The target is Protein FliT. The site on it is mostly helical, a surface of nonpolar side chains with charged and polar ones among them.

Target sequence: MATLEKQLYDANRAREVLENEVFIQVWADVEQELTKAWQESPARDVEGREKIFLTLQMLRKLHKAIQSTLDSGKLAEKELQHKKTLADRARGIWPQ

Starting design, an 85-residue minibinder: SFEELYEKALKKVEELYDGGSEDSEELMLMVAVAGAIIVKLRRAVSRRKGKKSNKELDDIEALMEFILKVVLEEIEEEEEEEEEE

Modelled complex:
Amino acid sequence: MATLEKQLYDANRAREVLENEVFIQVWADVEQELTKAWQESPARDVEGREKIFLTLQMLRKLHKAIQSTLDSGKLAEKELQHKKTLADRARGIWPQ
Amino acid sequence: SFEELYEKALKKVEELYDGGSEDSEELMLMVAVAGAIIVKLRRAVSRRKGKKSNKELDDIEALMEFILKVVLEEIEEEEEEEEEE
Repeated sequence: MATLEKQLYDANRAREVLENEVFIQVWADVEQELTKAWQESPARDVEGREKIFLTLQMLRKLHKAIQSTLDSGKLAEKELQHKKTLADRARGIWPQ
Repeated sequence: SFEELYEKALKKVEELYDGGSEDSEELMLMVAVAGAIIVKLRRAVSRRKGKKSNKELDDIEALMEFILKVVLEEIEEEEEEEEEE
């Protein structure tokens, strides 16, 4: 069970990963290496090509999972802001 | 530590594989990809070490741990589906 605060914390971690220059370069290098291996593999090696394709899918699925963690924090931030707006409106309605 | 998280992920996927889970091969490939990324991250920062800061090493280790936590969440989702069946 994840609280809104935990979702924001995890989203900040995900953002740090996705924006890290070393991570960006390493991810691109791995994707390029797998793409090149696929391009150079013989067409008759069906099992080898399928394995490379599955590995590329898992690389992208991992990146998507990190991105999804970031996106969940954006939603959590909007929910916290919405709760704050409702609380501010309730306070603004009350006469002093 | 990242090493403890990596060993935990491997053990969980091996247990799913031994139990006949259809998704275990894909999860094992995800762990392998995460490991490859982590090894390359560590090497990239280690080359800078002679010029530079222990802070970069600490930052990279935090990233590696977070990546493995994401992988573990994917594995744990598959474990939950197996238990519900």

The binder meets the site with its second and third helices. All structures here are modelled, and every statement about binding is a prediction drawn from them rather than a measurement. Each variant carries edits to the best binder so far, called the template, and is compared with it.

What happens when helix 2 takes two aromatic residues, M30->W and K40->Y? Predicted binding is reduced, so the template stays. The tryptophan keeps methionine's contacts with target M58, K61 and L62 and adds A65. The tyrosine still lies against target V26 and V30 but cannot form lysine's salt bridge to E33. The lost charge pair may outweigh the added packing, though neither edit is tested alone.

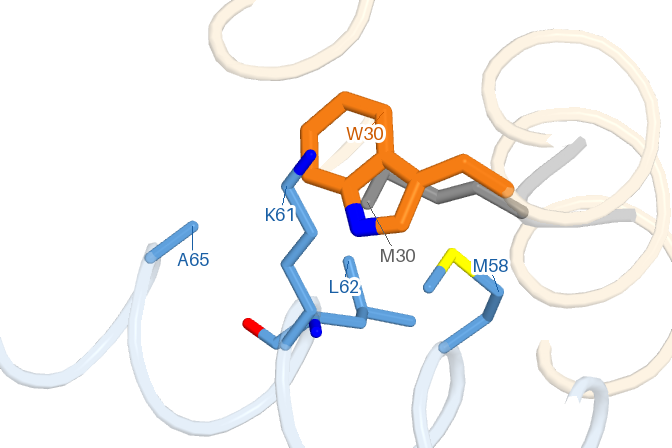
M30->W beside target M58, K61, L62 and A65, with the old side chain in gray, the new one in orange and target residues in blue. The close-ups each come from a single predicted structure, whose polar contacts are dashed; the text follows the consensus of the predictions, so the two can differ.

How do L29->I and R48->K in helix 2 fare with F66->V in helix 3? The calculation disfavors them. Binder F66 spans target D10, R13, A14, V17 and T69, whereas the smaller valine misses D10 and T69. Isoleucine 29 adds target T55, and position 48 only grazes target V22 with either side chain. Losing the broad ring is a plausible cause, along with binder I37 and I67 leaving target F23.

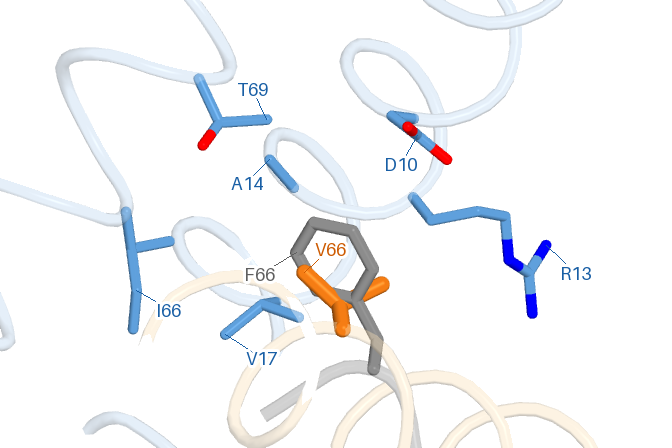
F66->V with target D10, R13, A14, V17, I66 and T69.

What if helix 2 loses bulk through V33->A while helix 3 gains it through L63->W? Predicted binding is essentially unchanged, and the edits are not kept. Alanine still reaches target L59, which binder I37 now touches too. The tryptophan retains target V17 and N20 but loses E16, so its extra size finds no new partner.

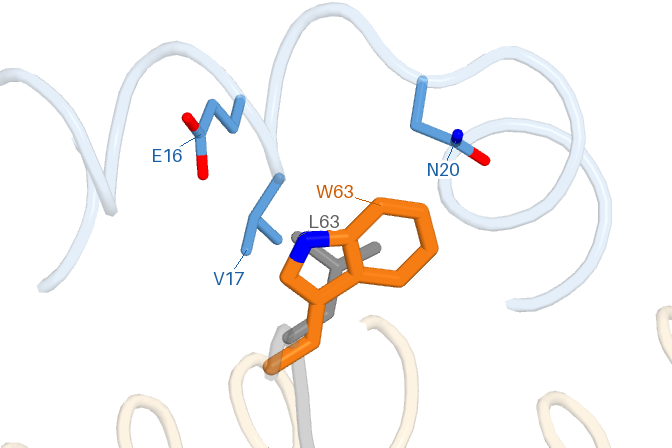
L63->W with target E16, V17 and N20.

What comes of K40->T with I67->L? This pair is expected to hurt. Short, neutral threonine keeps target V26 but gives up V30 and the E33 salt bridge. In helix 3, the leucine turns to target L62 in place of V17 and F23, showing that side chains of equal size can pack quite differently. Either change could account for the decline.

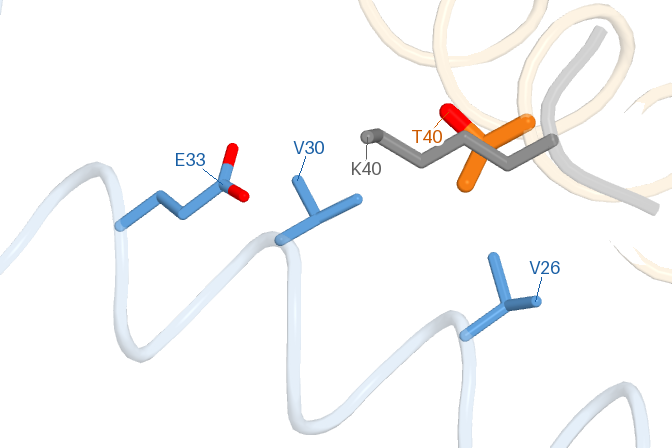
K40->T with target V26, V30 and E33.

How does the middle of helix 2 respond to V33->I and I37->Q? The variant is expected to be a far weaker binder. In the template, V33 rests on target L59 and I37 on the aromatic target residues F23 and W27. The variant cannot be placed reliably, so its contacts are unknown. A polar amide may suit that greasy patch poorly, and the larger residue at 33 may crowd it.

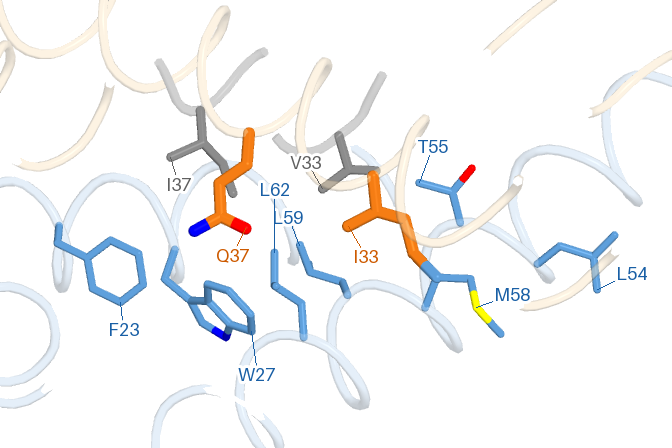
I37->Q and V33->I with nearby target residues including F23, W27 and L59.

What do K40->R and L41->I do in the same helix? They are predicted to stabilize the complex, and this variant becomes the template. Arginine, long and positive like lysine, preserves the packing against target V26 and V30 and the salt bridge to E33. Isoleucine keeps target V22 and V26 while letting go of F23. The contacts alone do not explain the gain.

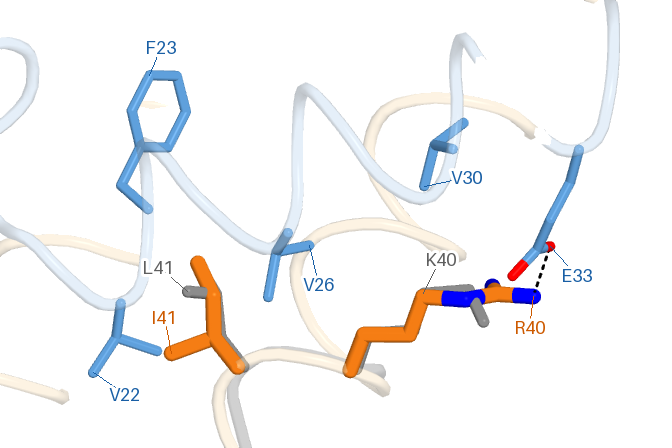
K40->R and L41->I with target V22, F23, V26, V30 and E33.

How does the new template take L29->R, V70->N and E74->Q? Predicted binding falls, and the edits are dropped. Arginine 29 keeps target L54 and M58 and adds T55. In helix 3, asparagine loses valine's hold on target A65 and I66, and glutamine loses glutamate's faint contact with target K61 and A65. Making a nonpolar packing residue polar at 70 is a likely contributor.

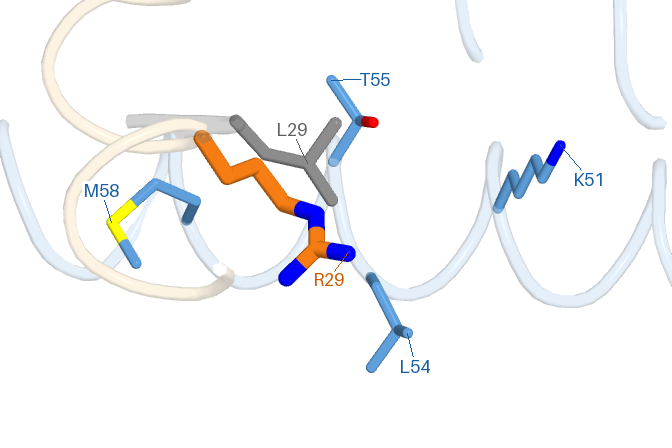
L29->R with target K51, L54, T55 and M58.

What follows from I37->F, I67->P and E74->D? They are predicted to destabilize the complex greatly. The binder shifts on the target, with phenylalanine 37 adding target V30 to F23, V26 and W27. Proline 67 meets target L62 instead of F23, and aspartate 74 has no lasting partner. Proline lacks the backbone hydrogen that a helix uses for bonding, so it may distort helix 3.

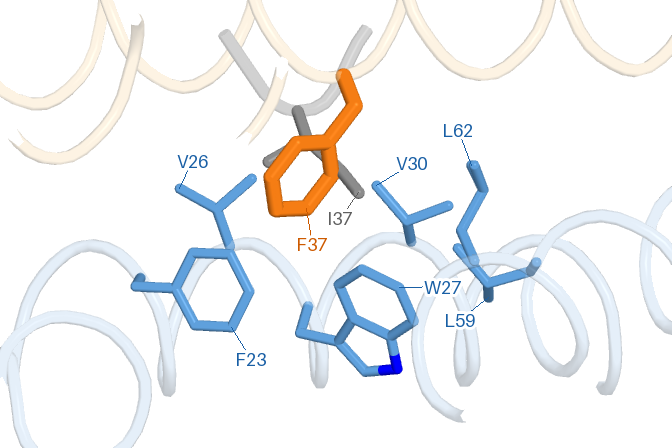
I37->F with target F23, V26, W27, V30, L59 and L62.

What about L29->V together with the charge reversal R43->E, both in helix 2? The calculation shows no real preference, so the template stands. Valine retains target L54 and M58 and adds T55, without evident benefit. Position 43 makes no consistent contact with the target in either form, which probably explains why its charge can flip.

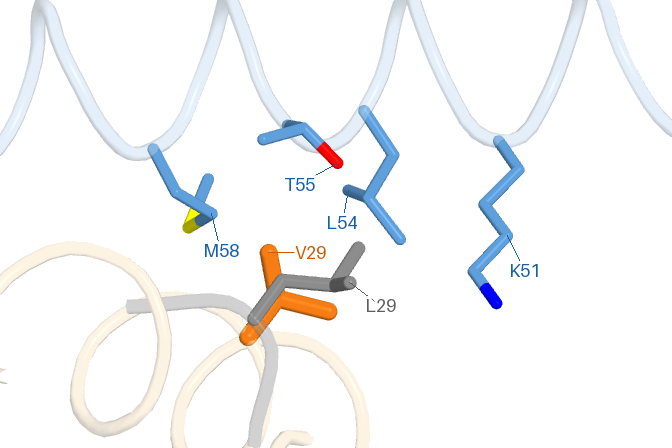
L29->V with target K51, L54, T55 and M58.

How does helix 2 handle M30->I, V33->M and I37->W? This set is strongly disfavored by the calculation. The template's M30 touches target M58 and K61, its V33 target L59, and its I37 target F23, V26 and W27. No dependable arrangement emerges for the variant. Since the new residues are all hydrophobic, shape is the likelier problem, particularly the added bulk at 33 and 37.

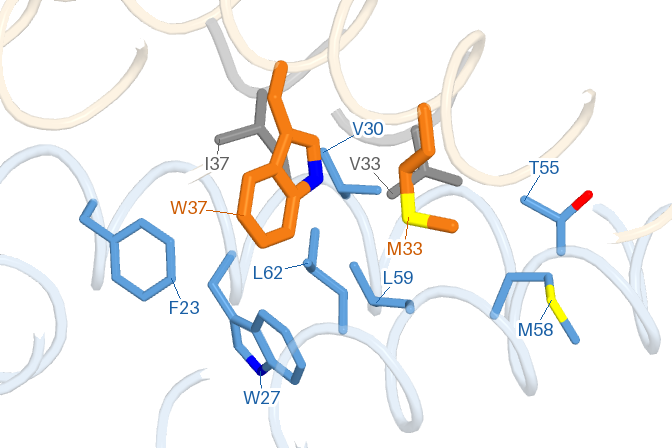
I37->W and V33->M with target residues including F23, W27, M58 and L59.

Where do V33->E, I37->V and A44->F, all along helix 2, lead? Predicted binding is sharply reduced. The modelled complex is too uncertain to read new contacts from. Glutamate puts a charge where valine met the nonpolar target L59, and phenylalanine puts a large ring where alanine just brushed target V22. Burying a charge or crowding the surface could each be costly.

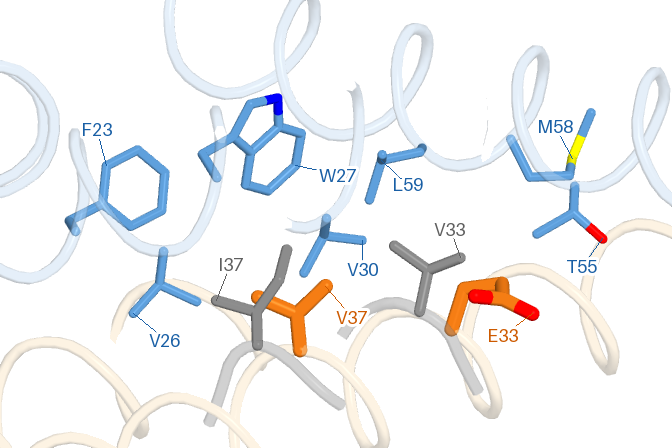
I37->V and V33->E with target residues including F23, V26, W27 and L59.

What happens when A62->G and L63->V trim helix 3? Predicted binding stays about level, and neither edit is carried forward. Glycine gives up only a marginal contact with target R13. Valine keeps target V17 and N20 and adds F23, so this stretch appears to tolerate smaller side chains.

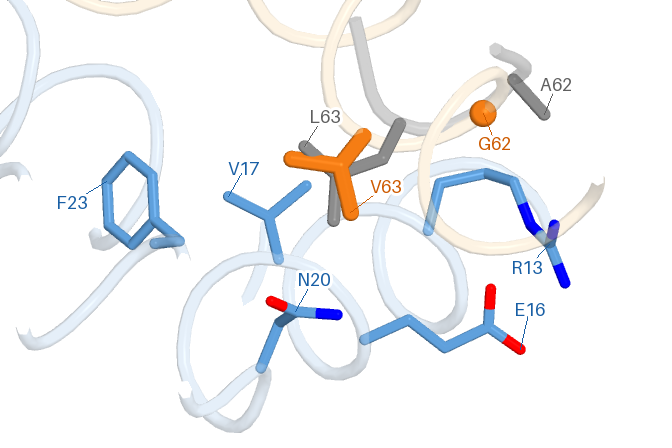
L63->V and A62->G with target R13, E16, V17, N20 and F23.

How do E26->P and L29->V play out near the start of helix 2? Together they are expected neither to help nor to hurt, leaving the template in place. Proline keeps target M58 and adds L54, while valine again picks up target T55. Proline is generally easier to accommodate near the beginning of a helix, which may be why it passes here.

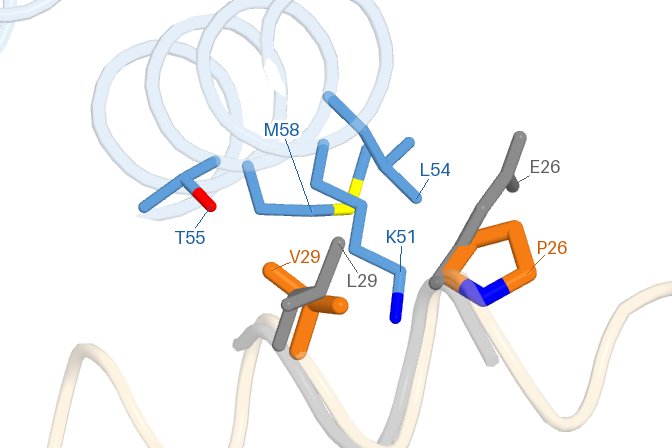
L29->V and E26->P with target K51, L54, T55 and M58.

What if R40->K restores the lysine, alongside E78->A late in helix 3? Predicted binding is about the same, and the template keeps R40. Lysine makes the same contacts with target V26, V30 and E33, and position 78 stays clear of the interface. The two positive residues look interchangeable, hinting that L41->I mattered more in the earlier gain.

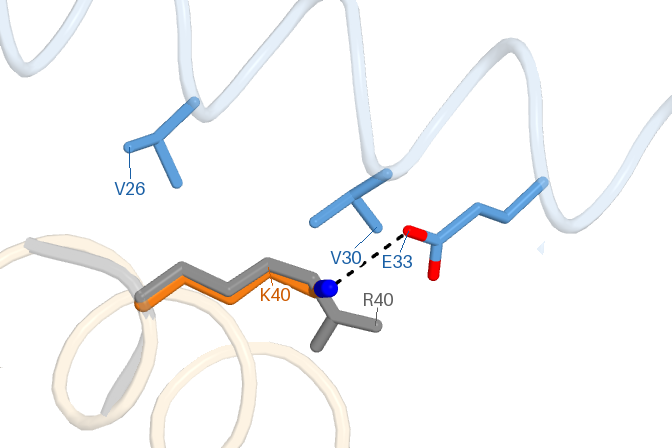
R40->K with target V26, V30 and E33.

What results from E25->T and M30->W in helix 2 with F66->N in helix 3? The combination is expected to hurt badly. Threonine loses a salt bridge to target K51, and tryptophan trades target K61 for L62. The binder changes position, with asparagine 66 leaving target R13, A14 and V17 to hydrogen-bond with the backbone of target G92 and I93. These new bonds seem a poor substitute for the original packing.

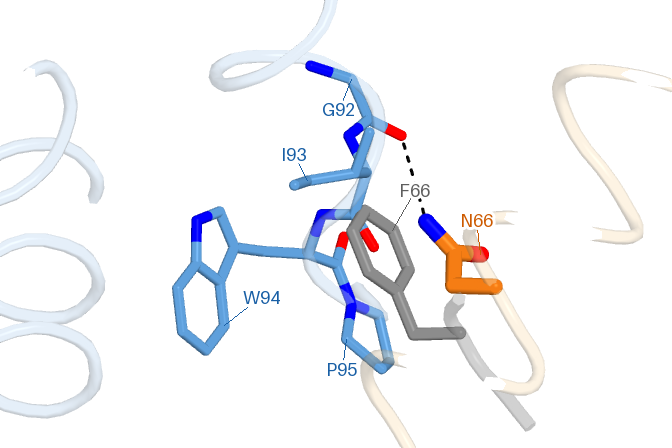
F66->N with target G92, I93, W94 and P95, the old binder overlaid on the new pose.

What results from L29->V in helix 2 with L63->G and E74->F in helix 3? The variant is expected to be a stronger binder and becomes the template. Where glutamate only skimmed target K61 and A65, phenylalanine packs against them, plausibly using lysine's hydrocarbon stem and alanine's methyl group. Glycine gives up most of leucine's contact with target V17 and N20, and valine adds target T55. Because L29->V appeared earlier in neutral variants, the helix 3 edits, especially the ring, are the likelier source of the gain, though none is isolated.

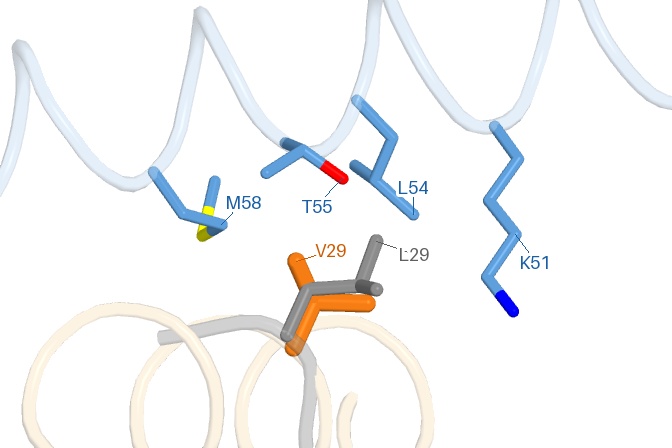
L29->V with target K51, L54, T55 and M58.

How does this template respond to the nonpolar swaps I37->V, I41->M and I60->V? Predicted binding hardly moves, so they are not adopted. Valine 37 holds target V26 and W27, and methionine 41 holds target V22, F23 and V26, as their predecessors did. In helix 3, position 60 moves from target F23 to V22. The tolerance of I37->V here suggests that its earlier companions, V33->E and A44->F, were the greater problem.

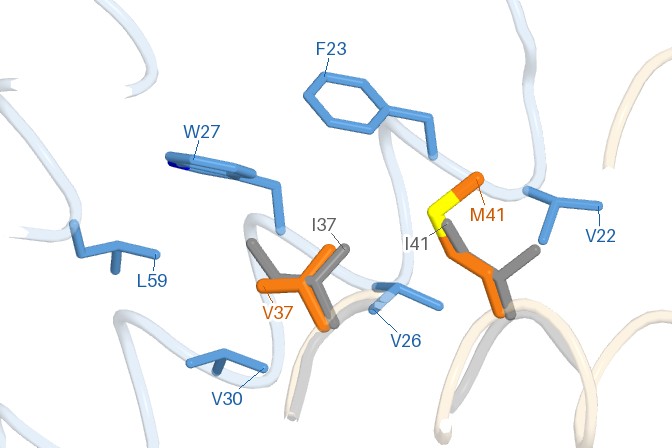
I37->V and I41->M with target V22, F23, V26, W27, V30 and L59.

What is the effect of A34->E, R40->M and F74->Y? They are predicted to destabilize the complex severely, and the template is retained. Methionine still covers target V26 and V30 but has no charge to pair with E33. Glutamate 34, in helix 2, brings a charge beside the nonpolar target L62, and tyrosine keeps target A65 but loses K61. All three edits may contribute.

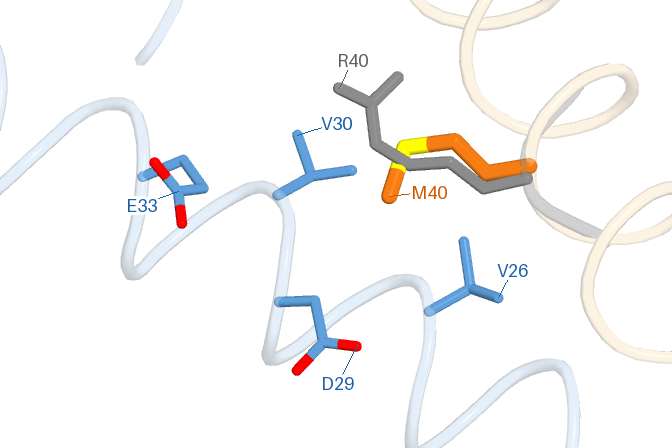
R40->M with target V26, D29, V30 and E33.

The best design overall carries L29->V, K40->R, L41->I, L63->G and E74->F. It is predicted to bind better than the starting design, and its interface is modelled with confidence.

Final sequence: SFEELYEKALKKVEELYDGGSEDSEELMVMVAVAGAIIVRIRRAVSRRKGKKSNKELDDIEAGMEFILKVVLEFIEEEEEEEEEE

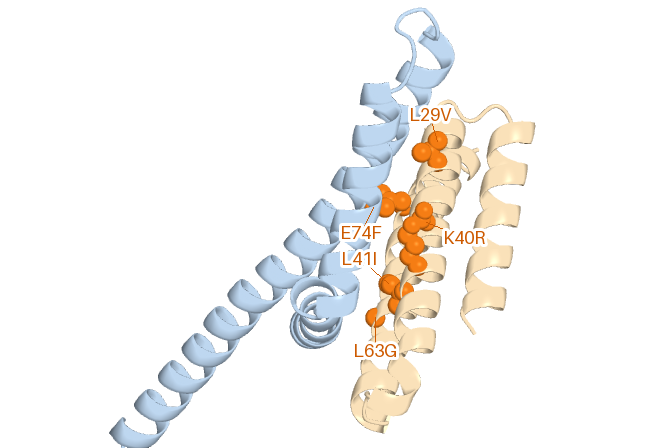
The whole final complex, with the target in pale blue, the binder in pale orange and the side chains that differ from the start as orange spheres.

For this target, the predictions favor a mostly nonpolar face across two helices. On binder helix 2, that means a small nonpolar residue at 33 against target L59, isoleucine or valine at 37 against target V26 and W27, and isoleucine or methionine at 41 against target V22, F23 and V26. Binder V29 and M30 cover the area around target M58. Position 40 does best with arginine or lysine, whose stem packs while its charge pairs with target E33.

On binder helix 3, the calculation favors phenylalanine at 66 over target R13 and A14, isoleucine at 67 by target V17 and F23, and valine at 70 near target L62. Phenylalanine at 74, against target K61 and A65, probably extends this face. Binder positions 43, 63 and 78 look permissive.

The warnings come from combined edits, so each is an inference. The predictions argue against removing the positive charge at binder position 40, enlarging 33 or 37, shrinking 66, placing proline at 67, and putting polar or charged side chains at 33, 34, 37 or 70.